Side-chain substitutions in a minibinder against a PAS fold-4 domain-containing protein

The target is a PAS fold-4 domain-containing protein from Chloroflexota, possibly a single domain of it.

Target sequence: MELLPAPRTFAYRIDDHDRITFFNEDWLEFARENDGAHLTPSNVWSRPIWKFISDPETRHLYRLILSRVRSGKTITVHMRCDSPTARRVVELQIAPLPDGSIAFDSRITHEEARAYVALLDARCERSPDVVSVCSWCKKVYVPGEGWFEVEEAIERLHLPDNAPPPQVANMVCYECYRGVIDRLSG

Starting binder sequence: MSRRERIRAYARFLVDRFKEESPGSDVSIDDLVNDFGDIVYDYISEYVELTEDDVRYIRRVVREFLEE

All structures and binding outcomes described here are computed predictions, and none has been measured in an assay.

The first mutant carries D31Q, in helix 2 of the binder. Under this substitution, the predicted affinity rises above that of the starting design. D31 has no persistent contact with the target, whereas Q31 just reaches target Y174 and R178. The longer, neutral side chain may fit the edge of the interface better, although such light contacts explain little. The mutant becomes the reference, the best design so far, on which further substitutions are made.

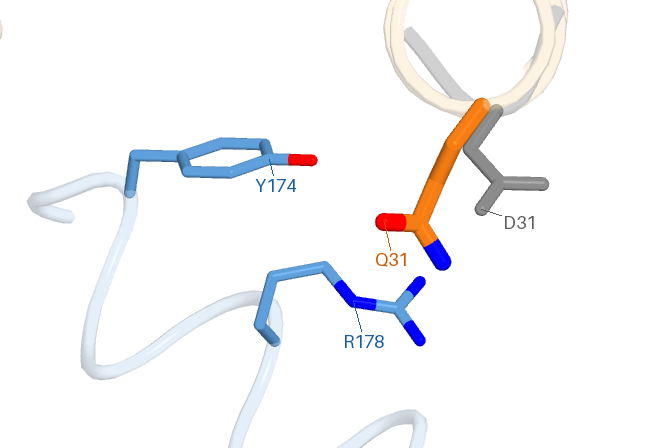
D31Q beside target Y174 and R178, with the old side chain in gray, the new one in orange and target residues in blue. In every panel, a dashed line is a polar contact in that particular model; some don't hold up in repeat predictions, and the text doesn't count them.

Once E20K in helix 1 and D42L in helix 2 are made, the binder is predicted to grip the target far more loosely than the reference does. In the reference, E20 hydrogen-bonds to target Y141, while D42 lies against target H60 and hydrogen-bonds to it. The mutant cannot be placed on the target with confidence. Lysine reverses one charge and leucine removes a polar group, and either could be responsible. Neither is kept.

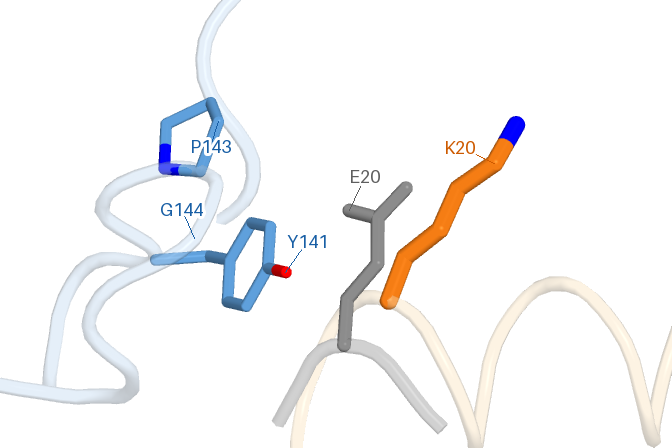
E20K with target Y141, P143 and G144.

A different pair at the same positions, E20V and D42K, is computed to be strongly unfavorable. Again no reliable pose emerges. Valine cannot reproduce the side-chain hydrogen bond from E20 to target Y141, and lysine puts a positive charge near target H60 and R63, where repulsion is plausible. The two effects cannot be separated, and the reference stands.

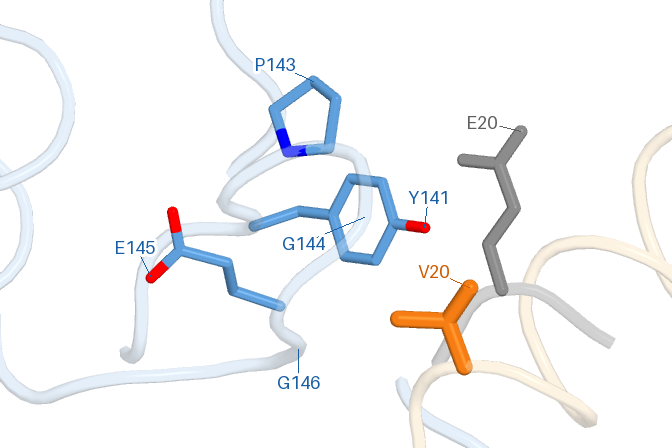
E20V with target Y141 and P143 through G146.

E21D in helix 1, combined with Y43W in helix 2, is very unfavorable for predicted binding. E21 rests on target W147 and hydrogen-bonds both to that residue and to the backbone of target Y174. D21 keeps the packing but loses both bonds, presumably because it is one methylene shorter. W43 meets target P56 as Y43 does, though its larger ring may fit differently. The lost bonds are the more visible change, but either substitution could contribute, and both are discarded.

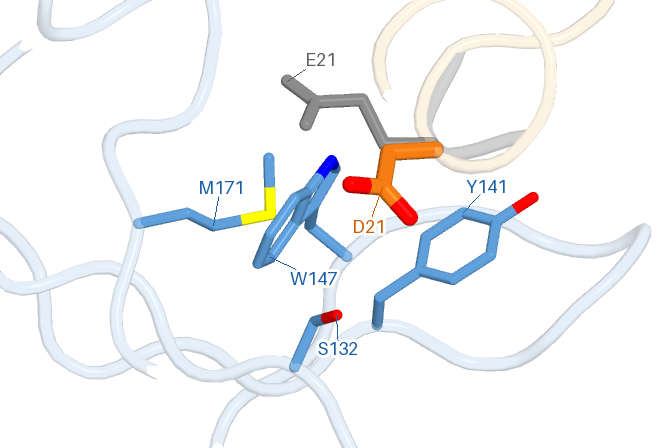
E21D with target S132, Y141, W147 and M171, the old binder being superposed on the new pose.

Predicted binding by the mutant with F13V in helix 1 and D42Q in helix 2 trails far behind that of the reference. F13 packs against target M171, and the smaller valine makes no lasting contact. Q42 still lies against target H60 but lacks the hydrogen bond that aspartate makes to it. Each position gives up an interaction, so the decline cannot be assigned to one, and the reference is retained.

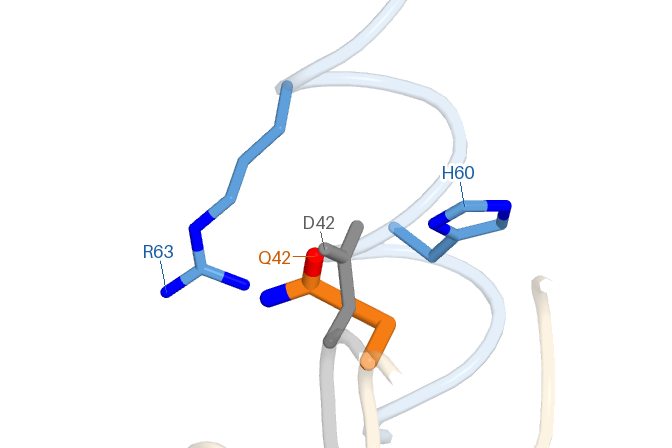
D42Q with target H60 and R63.

As for E21Q in helix 1 together with V27T in the following loop, this mutant is predicted to bind more tightly. Q21 gives up the hydrogen bonds of E21 to target W147 and Y174 and forms one to target S132, while packing among target Y141, W147 and M171. Glutamine keeps the reach of glutamate without its charge, which may suit these largely nonpolar neighbors. T27 settles against target Y174, which V27 only grazes. Nearby, binder E20 now bonds to target Y141 through its backbone instead of its side chain, and binder R17 loses a hydrogen bond to the backbone of target V172. The gain belongs to the pair, and both substitutions enter the reference.

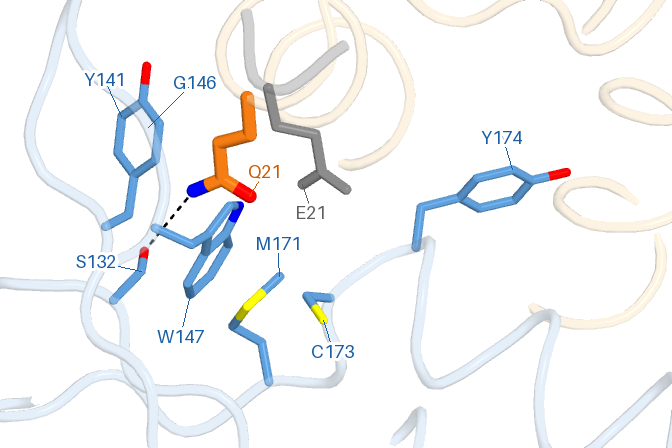
E21Q with target S132, Y141, W147, M171 and Y174.

Under D35H, in helix 2, the predicted affinity drops steeply. D35 hydrogen-bonds to target Y174, packs against Y174 and Y177, and forms a salt bridge with target R178. With histidine there, the binder has no dependable pose. A bulkier, mostly uncharged ring probably cannot replace a small carboxylate that serves both a tyrosine and an arginine. Because this substitution is made alone, it shows directly that the position is sensitive, and D35 stays.

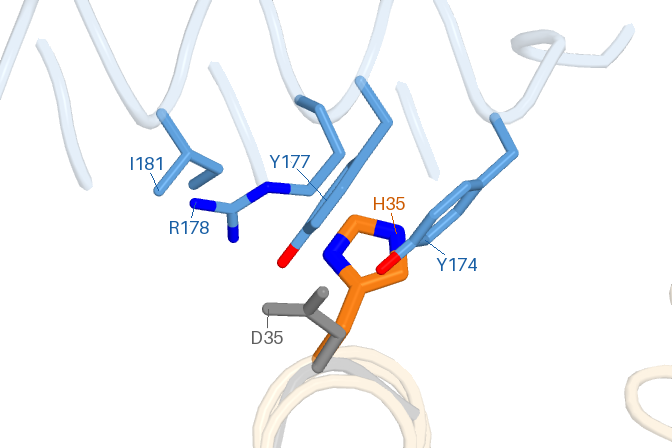
D35H with target Y174, Y177, R178 and I181, the mutant being superposed on the reference pose.

Once F18V in helix 1 and D35N in helix 2 are introduced, the binder is expected to hold the target much more loosely than the reference does. Its placement becomes uncertain. F18 packs on target Y174, and valine offers far less surface to that ring. Asparagine preserves the size of D35 but not the charge needed for the salt bridge with target R178. The result fits a need for that charge without proving it, since F18 is lost too. Both substitutions are dropped.

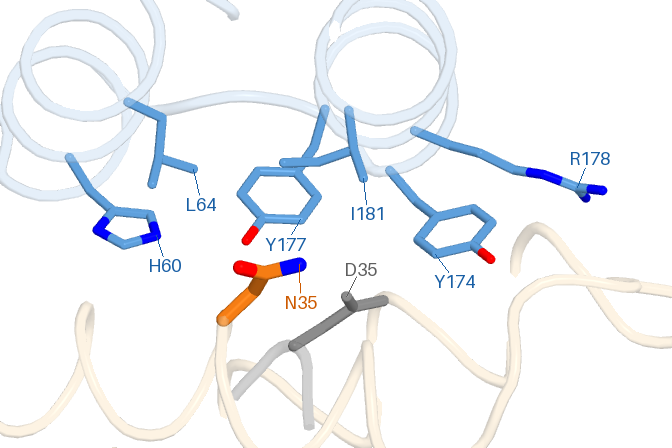
D35N with target Y174, Y177, R178 and neighboring residues.

The pairing of S22A in the loop with I39N in helix 2 is highly unfavorable in the prediction. S22 only brushes target Y174, whereas I39 packs against target E57, H60 and Y177, spanning two helical stretches. No convincing pose is found for the mutant. A polar amide is probably a poor replacement for this hydrophobic contact, but the loss of the serine hydroxyl may also matter. The reference is unchanged.

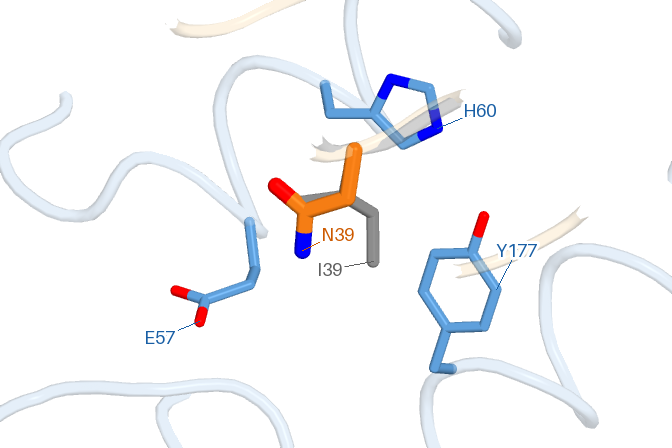
I39N with target E57, H60 and Y177, the mutant being superposed on the reference pose.

M1P at the binder's N-terminus, with D42S in helix 2, is favorable for predicted binding. Neither methionine nor proline at position 1 makes steady contact with the target. In the current reference, D42 hydrogen-bonds to target H60 and forms a salt bridge with target R63. S42 still packs on H60 and instead makes a hydrogen bond to R63. A negative charge is therefore dispensable here. Leucine, lysine and glutamine all appear in much weaker predicted binders, which suggests a preference for a small polar residue, although every one of these changes has a companion substitution. M1P and D42S are carried forward together.

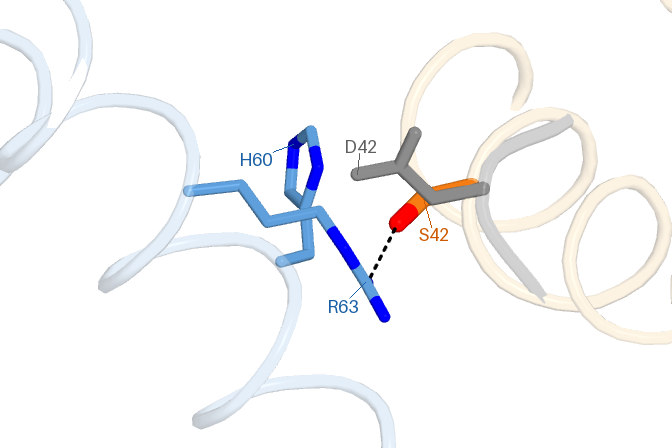
D42S with target H60 and R63.

Computed binding by the mutant with D35S and I39A, both in helix 2, falls far short of that of the reference. No trustworthy pose remains. Serine cannot form the salt bridge of D35 with target R178, and alanine removes most of the side chain that meets target E57, H60 and Y177. Both original residues touch Y177, so shortening them together probably leaves it poorly covered. Neither substitution is adopted.

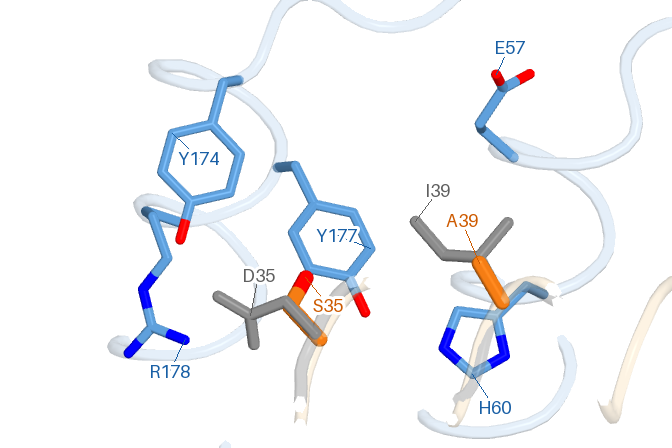
I39A and D35S with target E57, H60, Y174, Y177 and R178, the mutant being superposed on the reference pose.

In the case of Y43I, in helix 2, the binder is predicted to bind far more loosely. Isoleucine packs on target P56, as tyrosine does. Elsewhere, binder I39 loses its contact with target E57 and binder S42 gains a hydrogen bond to target H60. These modest changes do not account for so large a decline. A flat aromatic ring may cover proline better than a branched chain, but tryptophan also appears in a much poorer mutant, so aromaticity alone may not suffice. Y43 is retained.

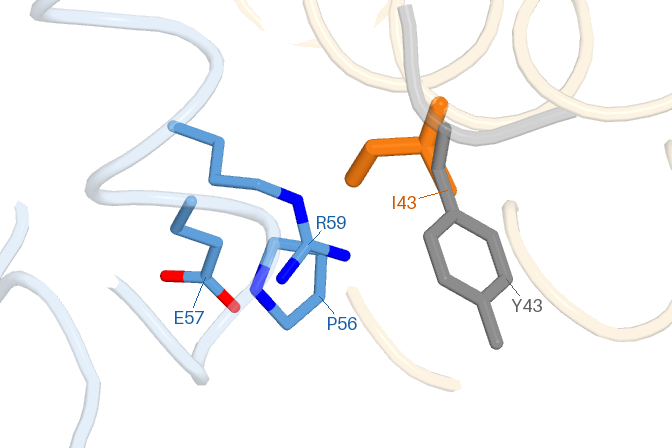
Y43I with target P56, E57 and R59.

Under S22Q, in the loop, the modelled affinity falls sharply. Both residues make only glancing contact with target Y174, and the differences appear along binder helix 1. R17 loses its salt bridge with target E57, and E20 loses its packing and backbone hydrogen bond with target Y141. New contacts form from Y10 to target E57, from F13 to target M171 and from R17 to target Y141, but evidently do not compensate. Serine may help set the shape of the loop and thus the seating of the helix. The reference keeps S22.

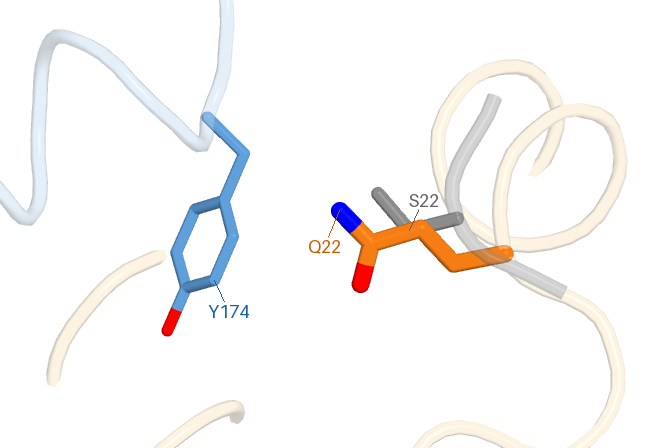
S22Q with target Y174, the old binder being superposed on the new pose.

Once F18A in helix 1 and T27D in the loop are made, the predicted grip on the target is far looser than that of the reference. Both original residues pack on target Y174, and the mutant has no well-defined pose. Alanine removes an aromatic partner of this tyrosine, while aspartate brings a charge to what was a packing contact. Either change may disrupt the cluster around the ring, and both are set aside.

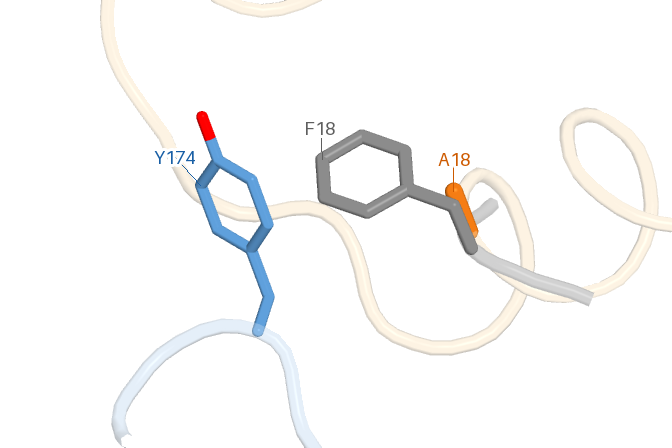
F18A with target Y174, the mutant being superposed on the reference pose.

R17K in helix 1, paired with L32A in helix 2, is predicted to be unfavorable. R17 forms a salt bridge with target E57 and packs on target M171. K17 lies against target Y141 and M171 but loses the bridge despite keeping the charge. A32 scarcely reaches target Y174, on which L32 packs. Binder Y10, F13 and L14 gain contacts, while E20 loses its backbone bond to target Y141, and Q21 parts from target S132 and Y141. Helix 1 appears to shift, though which substitution moves it is unclear. The reference stays as it is.

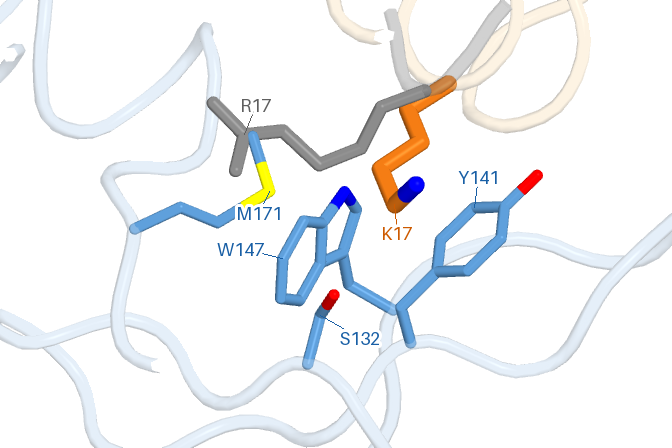
R17K with target S132, Y141, W147 and M171, the old binder being superposed on the new pose.

Q31E, in helix 2, is essentially neutral for predicted binding. Q31 lightly touches target Y174 and R178, whereas E31 packs on R178 and forms a salt bridge with it. The bridge may add little because it is peripheral and binder D35 already pairs with that arginine. Since glutamine and glutamate perform alike, their shared length may matter more than charge in the earlier gain over aspartate. Q31 is kept.

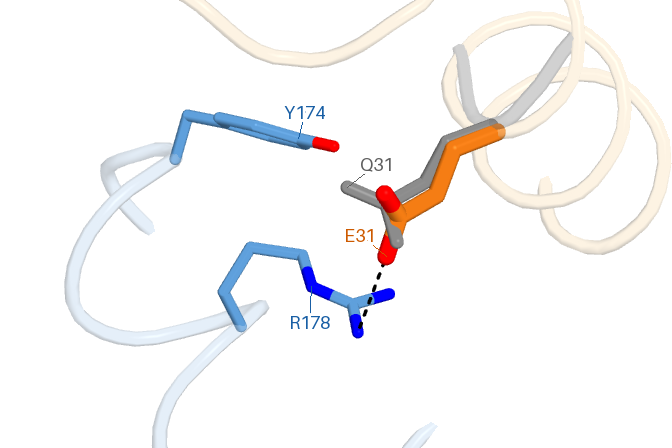
Q31E with target Y174 and R178.

The best design overall carries M1P, E21Q, V27T, D31Q and D42S. It is predicted to bind far better than the starting design, and its interface is modelled with confidence.

Final binder sequence: PSRRERIRAYARFLVDRFKEQSPGSDTSIDQLVNDFGDIVYSYISEYVELTEDDVRYIRRVVREFLEE

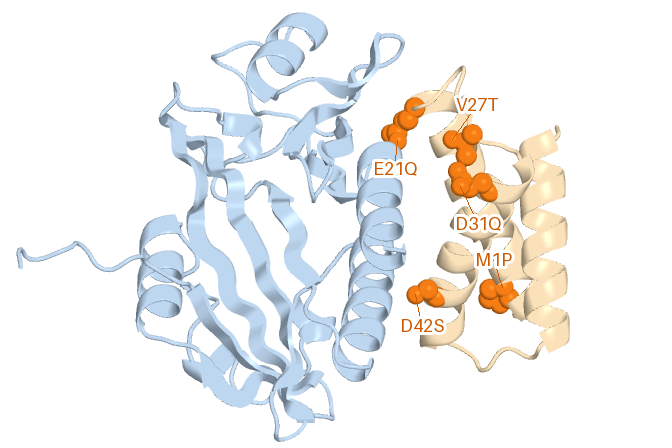
The whole final complex, with the target in pale blue, the binder in pale orange and the side chains that differ from the start as orange spheres.

The predictions favor a binder that surrounds target Y174, here with the rings of F18 and F36, the aliphatic L32 and the small T27. Beside them, they favor aspartate at binder position 35, bonded to target Y174 and R178, and a hydrophobic residue such as I39 spanning target E57, H60 and Y177. Further along helix 2, the preferred arrangement has a small polar residue at 42 facing target H60 and R63, tyrosine at 43 on target P56, and E46, which is never varied, pairing with target R59 and R63. On helix 1, it has arginine at 17 bridging to target E57, E20 against target Y141, and a long, neutral amide at 21 reaching target S132, Y141 and W147. Position 31 accepts either glutamine or glutamate.

The clearest changes to avoid, each predicted to be costly on its own, are histidine at binder position 35, isoleucine at 43 and glutamine at 22. Evidence from paired substitutions also argues against shrinking the side chains around target Y174, removing the charge at 35, making 39 small or polar, and placing larger residues at 42.